# Nanobody recognition of a 3-hydroxyacyl-CoA dehydrogenase

On the 3-hydroxyacyl-CoA dehydrogenase of an Actinomycetota bacterium, the site in question posed a familiar problem: how to cover nonpolar side chains on β-strands while accommodating the charged groups around them. The structures here were modeled, and every verdict on binding is a prediction drawn from them rather than a measurement.

Target sequence: MQRDIFQEDFEDFENLPDATEQLKFIAPAVVEVLAGVRTVEQLSPMLSENIYLKLRDRAARAAKSRADSGSRIERPNLVVRNLHQESNKPGVIQSVVLLSSSIRTRAVAIRLESRNRRWLATAVSIL

Starting nanobody: QVQLVESGGGLVQAGDSLRLSCAASGRTSSTSLYAWFRQAPGKEREFVAAIWRSSTNTYYADSVRGRFTISKDNAKNTVNLRMNSLKSEDTAIYYCAALNFYGEGGDDIEDADPYWGQGTQVTVSS

Structure prediction before any mutation:
């Protein structure tokens, strides 16, 4: 009786999606949202609520700054050059993704946490 | 919480080598990643290299790959940047940085607020 309850509630970390592909998507996508060429809603299924709200608010401030200065929206041509990920406990991944453009190399630090058999970004730092 | 002091900058000729050092103090055990950045006059600060504190994994900007080597000594809390085959384009103030990724979630998206050193000038003359 109690065995079935524990089995039903146990989170199965082995069935999580490939974090590497998700990190390769999220890192450039966050930069694209801030640049104004991607909507934050396209990322919302992959973000914790706190990160979603922060990214939405930052994107709105960036859009206002561009409008006030007369700057045009420009698509960054970002290429993932390198990615490192590590896990110090089940269900948590810490990562750094290197992105190159014609202008410079940028680093994006991302923490993923598992929730409902999916990875959510719960920390994002753009370097 | 973490203090960083860079050293080893100077004036060198193109083609020379130079070694920068960064001494970290304070709560260094909470640091996840050490990095070097540089800023040339009139330009935005740019990423140069990074190394995890817990491993030997390293990352380099395309402009320095194959010429620069980042390393660390966790027992001495130092991070080093060996710069070979220096070019005039490498002239900049070089900054050491420390980041903590194992803290609480919900970090600010625009917050790449690593702890920064004061910087050390590297000037490469042709």
């Amino acid at each position: 009786m109690q065995r079935d309850i524990f089995q039903e509630d146990f989170e199965d970390f082995e069935n999580l999606p490939d974090a590497t592909e998700q990190l390769k998507f999220i890192a450039p996508a966050v930069v694209e949202v801030l640049a104004g060429v991607r909507t934050v809603e396209q990322l919302s299924p992959m973000l914790s609520e706190n990160i979603y709200l922060k990214l939405r608010d930052r994107a709105a401030r960036a859009a206002k700054s561009r409008a006030d200065s007369g700057s045009r929206i420009e698509r960054p041509n970002l290429v993932v050059r390198n990615l490192h990920q590590e896990s110090n406990k089940p269900g948590v991944i810490q990562s750094v993704v290197l992105l190159s453009s014609s202008i410079r190399t940028r680093a994006v630090a991302i923490r993923l946490e598992s929730r409902n058999r999916r990875w959510l970004a719960t920390a994002v730092s753009i370097l | 919480q973490v203090q960083l002091v860079e050293s080893g900058g100077g004036l060198v000729q193109a083609g020379d080598s130079l070694r920068l050092s960064c001494a970290a103090s304070g709560r260094t055990s909470s640091t996840s990643l050490y990095a070097w950045f540089r800023q040339a006059p009139g330009k935005e600060r740019e990423f140069v290299a990074a190394i995890w504190r817990s491993s030997t994994n390293t990352y380099y900007a395309d402009s320095v790959r194959g010429r620069f080597t980042i390393s660390k000594d966790n027992a001495k809390n130092t991070v080093n940047l060996r710069m070979n085959s220096l070019k005039s384009e490498d002239t900049a103030i070089y900054y050491c940085a420390a980041l903590n990724f194992y803290g609480e979630g919900g970090d600010d998206i625009e917050d790449a607020d690593p702890y920064w050193g004061q910087g050390t000038q590297v000037t490469v003359s042709s």

Numbering is sequential along each chain, not by antibody convention. Each mutant was made from the best nanobody so far, called the parent.

## Y102K/E110D

Y102K/E110D was predicted to leave stability about unchanged. In CDR3, Y102 had hydrogen-bonded to target E86 and rested against target N88 and Q94, whereas lysine found no lasting partner. Binder D110 gained a salt bridge to target R58, possibly offsetting that loss. The starting design remained the parent.

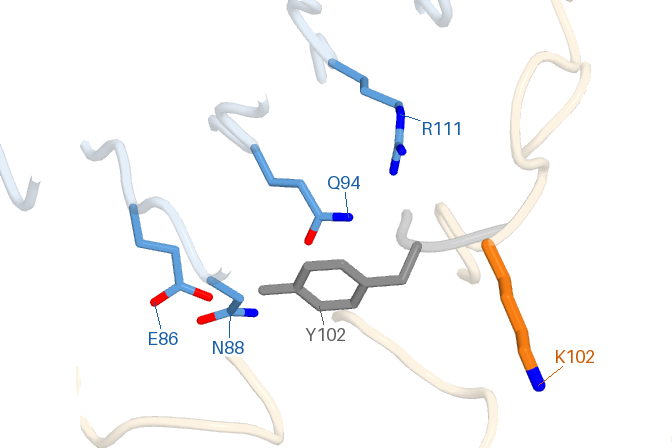
Y102K beside target E86, N88 and Q94, with the old side chain gray, the new one orange and target residues blue. The close-ups each come from a single predicted structure, whose polar contacts are dashed; the text follows the consensus of the predictions, so the two can differ.

## S54K/I109D

S54K/I109D was expected neither to help nor to hurt, and was not kept. The CDR2 serine's hydrogen bond to target E86 disappeared. In CDR3, isoleucine had packed against target I51, K54, L55 and V124, while aspartate only grazed target N50 and K54. The binder shifted, but its contacts did not explain why these losses were tolerated.

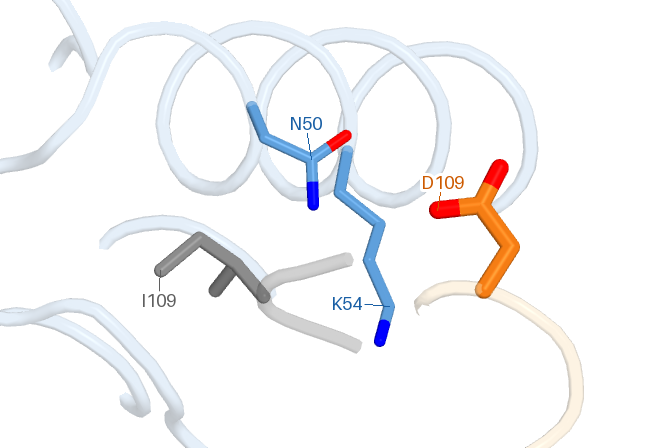
I109D near target N50 and K54, with the old binder superimposed on the new pose.

## T56S/I109N

Predicted to stabilize the complex, T56S/I109N became the parent. Neither residue at CDR2 position 56 engaged the target steadily. Binder position 109 exchanged nonpolar packing for a backbone-mediated hydrogen bond with target K54. A neutral polar residue may have suited this helical surface, although neither mutation was tested alone.

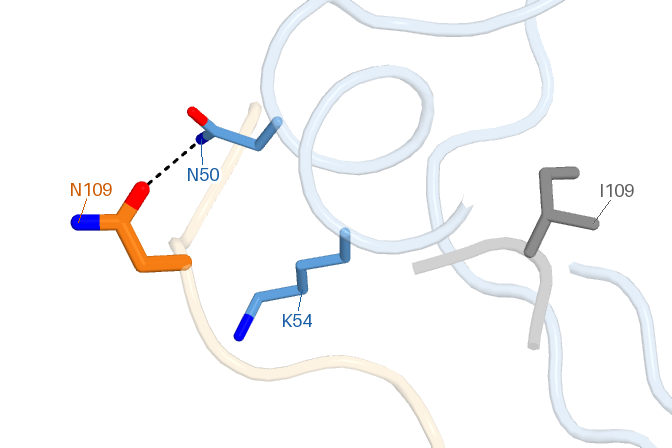
I109N near target N50 and K54, with the old binder overlaid on the new pose.

## E110D/D113Y

The CDR3 mutant E110D/D113Y was expected to be a stronger binder and was carried forward. Direct contacts offered little explanation: D110 only brushed target K54 and R111, and Y113 had no persistent partner. Binder L99 newly packed against target A109 while some other contacts lapsed, so the benefit may have come through loop conformation.

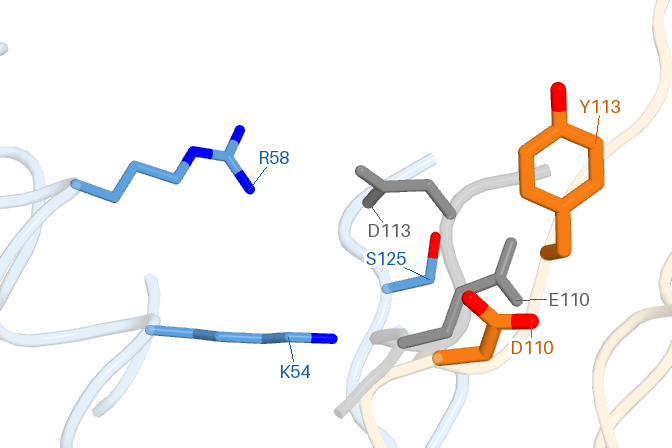
E110D/D113Y with target K54, R58 and S125.

## S32V/F101Y/D108E

S32V/F101Y/D108E was predicted to destabilize the complex and was discarded. In CDR3, F101 had lain across target Q94, S95, A109, I110 and R111. In a shifted pose, tyrosine hydrogen-bonded to the target backbone at Q94 and S95 but lost I110 and R111, suggesting that satisfying its hydroxyl displaced the ring. The other mutations may also have mattered: V32 in CDR1 gained packing with target V96, and E108 in CDR3 skimmed target K54.

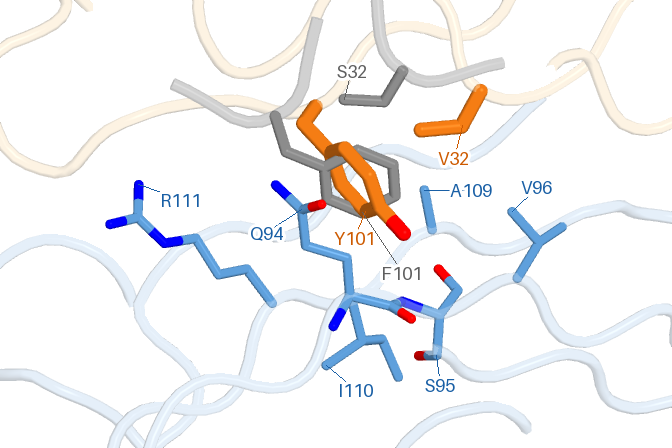
F101Y and S32V with target Q94, S95, V96, A109, I110 and R111.

## W52E/N109I/P114L

W52E/N109I/P114L was expected to hurt, so the parent stood. The CDR2 tryptophan had covered target E86, Q94, S95 and V96; glutamate instead hydrogen-bonded to target H84 as the binder moved. A carboxylate near target E86 may have been unfavorable. In CDR3, I109 regained target I51 and K54, and L114 preserved proline's contact with target L127 but lacked its backbone constraint.

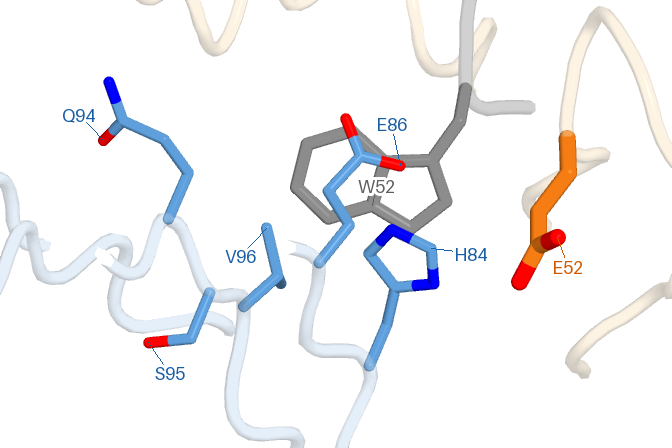
W52E with target H84, E86, Q94, S95 and V96.

## L33F/Y102I/D111L

No appreciable change in stability was predicted for L33F/Y102I/D111L, which was set aside. In CDR1, phenylalanine kept leucine's contact with target V96 and also reached target L127. Binder position 102 stayed marginal. D111L in CDR3 surrendered a salt bridge to target K54 while remaining against target V124. Added packing may have balanced the lost ion pair.

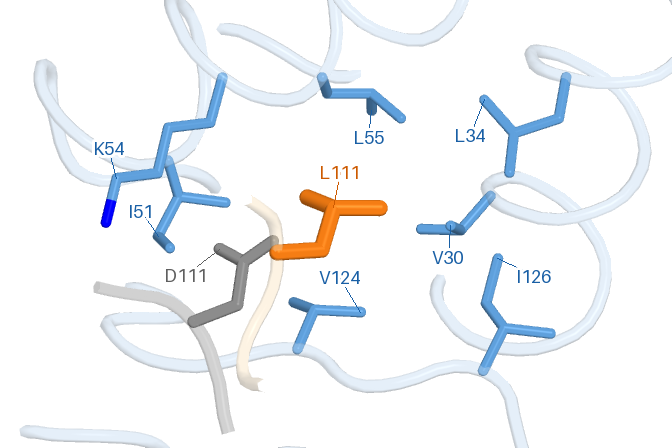
D111L near target I51, K54, L55 and V124, with the old binder placed on the new pose.

## F101Q/Y102G

F101Q/Y102G was predicted to destabilize the complex severely and was dropped. The mutant could not be placed reliably on the target. In the parent, Y102 had made only glancing contacts, whereas F101 had packed broadly across the strands. Exchanging that phenyl ring for a flexible amide was the likelier cause, though glycine could also have loosened CDR3.

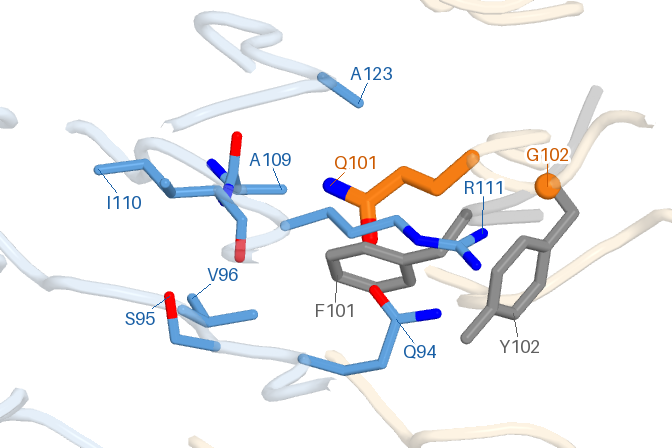
F101Q/Y102G with target Q94, S95, A109, I110 and R111.

## S54M/A112S

A weaker binder was expected from S54M/A112S, and the parent was retained. Methionine lost the CDR2 hydrogen bond to target E86. In CDR3, alanine's backbone hydrogen bond to target S125 gave way to faint contacts with target A123, V124 and S125. Because the S54K mutant had tolerated losing the E86 bond, disturbance of CDR3 seemed plausible, particularly as binder L99 also left target A109.

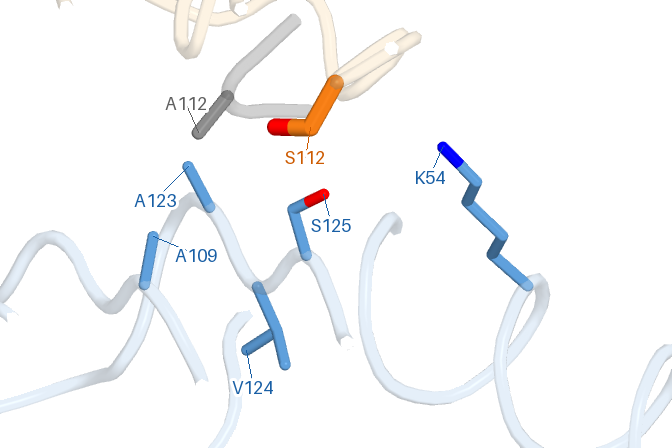
A112S with target A109, A123, V124 and S125.

## W52D/Y59R/Y102L

W52D/Y59R/Y102L was expected to hurt greatly and went no further. No credible binding geometry emerged. Y102 had been peripheral, but in CDR2, W52 had covered the strands and Y59 had leaned on target H84. Charges replacing those rings may have met repulsion, aspartate from target E86 and arginine from target R81.

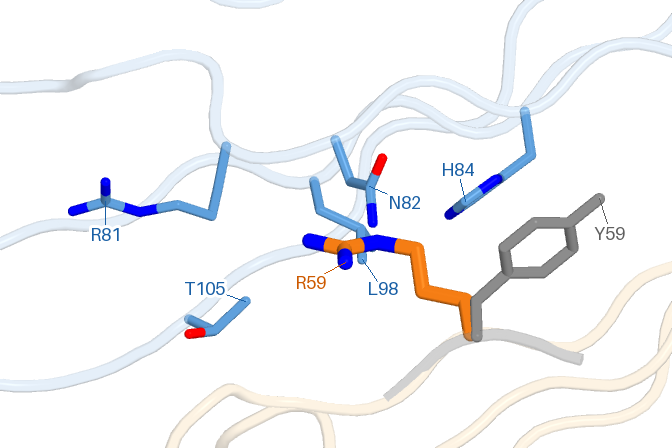
Y59R near target R81, N82 and H84, with the mutant superimposed on the parent's pose.

## T31I/R53W

T31I/R53W was predicted to stabilize the complex and became the new parent. Neither position, in CDR1 and CDR2 respectively, contacted the target consistently before or after. Framework F37 gained a nonpolar contact with target A107, but how the mutations produced a benefit remained unclear.

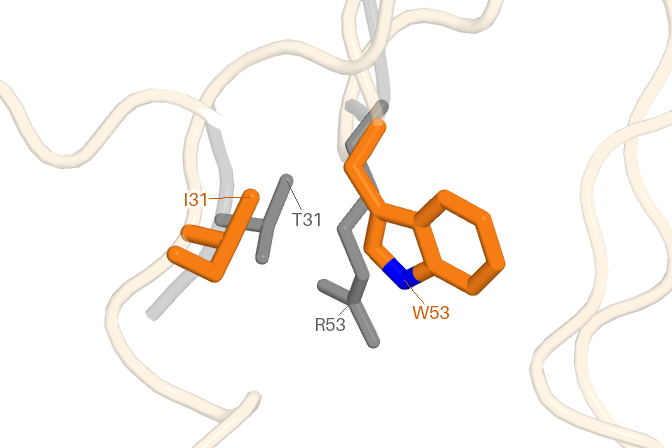
T31I/R53W, with no target residue near enough to be drawn.

## Y102K/N109S/P114H

The CDR3 mutant Y102K/N109S/P114H was expected to be a much weaker binder and was rejected. Each mutation removed an interaction: tyrosine's hydrogen bond to target Q94, asparagine's contact with target N50, and proline's packing against target L127. Binder F37 also lost target A107. Since Y102K had been tolerated in another combination, losing the rigid, nonpolar proline was a reasonable but unproven explanation.

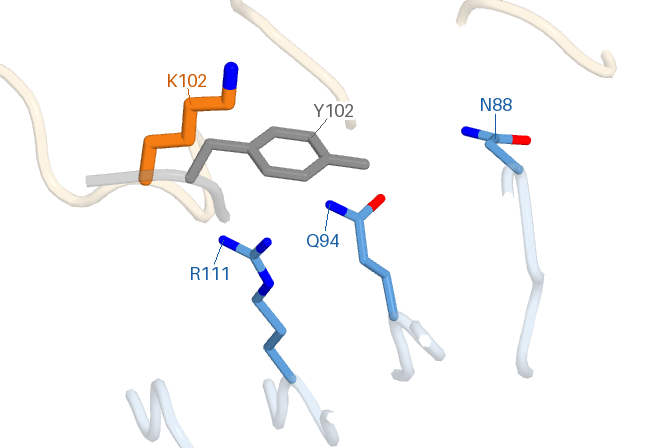
Y102K with target N88, Q94 and R111.

## W52S/S55R/Y102K

W52S/S55R/Y102K was expected to help and was adopted. Tryptophan's broad packing shrank to serine's slight touch on target H84, while S55R and Y102K removed hydrogen bonds to target E86 and Q94, respectively. The binder shifted, bringing its L33 against target H84. A small, uncharged residue at position 52 may have allowed this reseating, although the contacts, mostly losses, did not account for the gain.

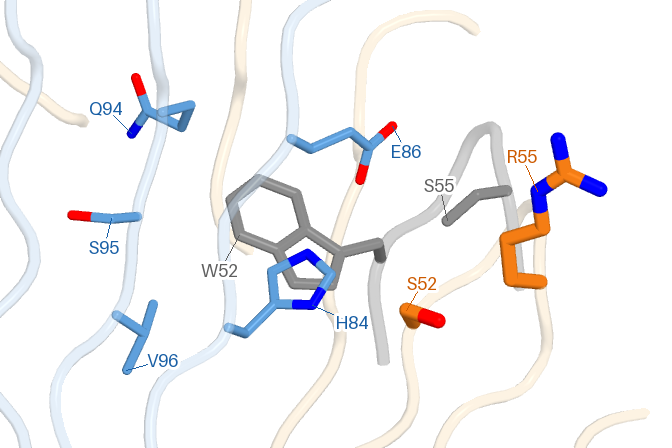
W52S and S55R with target H84, E86, Q94, S95 and V96.

## L33Y/F101V/K102Q

Severe destabilization was predicted for L33Y/F101V/K102Q, leaving the parent in place. The model gave no dependable pose. K102 had scarcely reached the target, but L33 had sat against target H84 and V96, and F101 against target Q94. Tyrosine's hydroxyl may have been hard to accommodate, and valine too short to replace the ring.

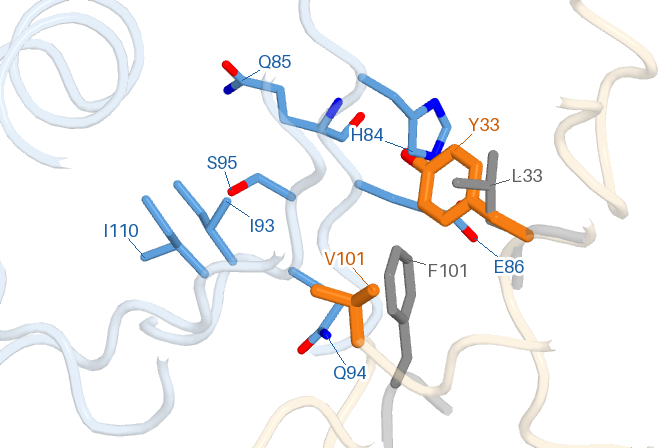
F101V and L33Y near target H84, E86 and Q94, with the mutant overlaid on the parent's pose.

## L33P/G105V

L33P/G105V was expected to be a far weaker binder and was not kept. Its placement on the target was uncertain. Proline could have distorted CDR1 and removed leucine's packing against target H84 and V96. Binder G105 had no regular target contact, but valine may have restricted the shape of CDR3.

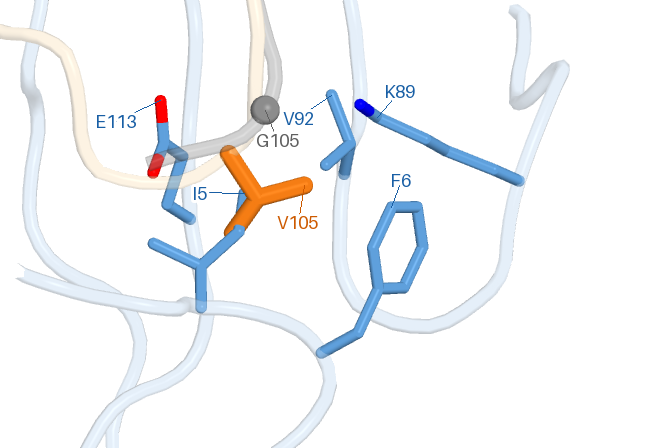
G105V near target I5, F6, K89, V92 and E113, with the mutant placed on the parent's pose.

## The final design

The best design was the W52S/S55R/Y102K mutant, which also inherited T56S/I109N, E110D/D113Y and T31I/R53W. It was predicted to be a far stronger binder than the starting nanobody, with a confidently modeled interface.

Final sequence: QVQLVESGGGLVQAGDSLRLSCAASGRTSSISLYAWFRQAPGKEREFVAAISWSRSNTYYADSVRGRFTISKDNAKNTVNLRMNSLKSEDTAIYYCAALNFKGEGGDDNDDAYPYWGQGTQVTVSS

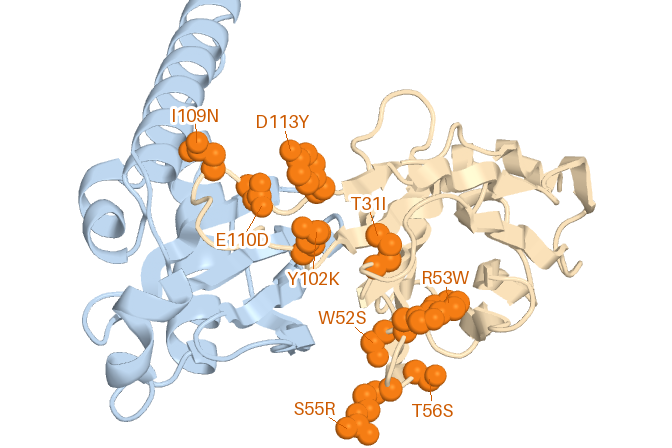
The final complex, with the target pale blue, the binder pale orange and side chains that differ from the start as orange spheres.

## What the target asks of a binder

The final modeled interface rested on unmutated residues. Binder F37, L99 and P114 gathered around target L127, F47 covered target L98 and T105, and Y59 hydrogen-bonded to target H84. Framework residues 44–46 met target R104. Binder D62 and D111 formed salt bridges with target R81 and K54, respectively, though the latter pair appeared replaceable.

With the caveat that mutations always came in groups, the predictions favor a binder with phenylalanine at 101, leucine or phenylalanine at 33, tyrosine at 59 and proline at 114. They accept neutral polar residues at 52 and 109, and varied side chains at 102. They disfavor an acid at 52, tyrosine or proline at 33, and smaller or more polar residues at 101. Overall, they favor preserving the nonpolar contacts while varying the surrounding loop positions.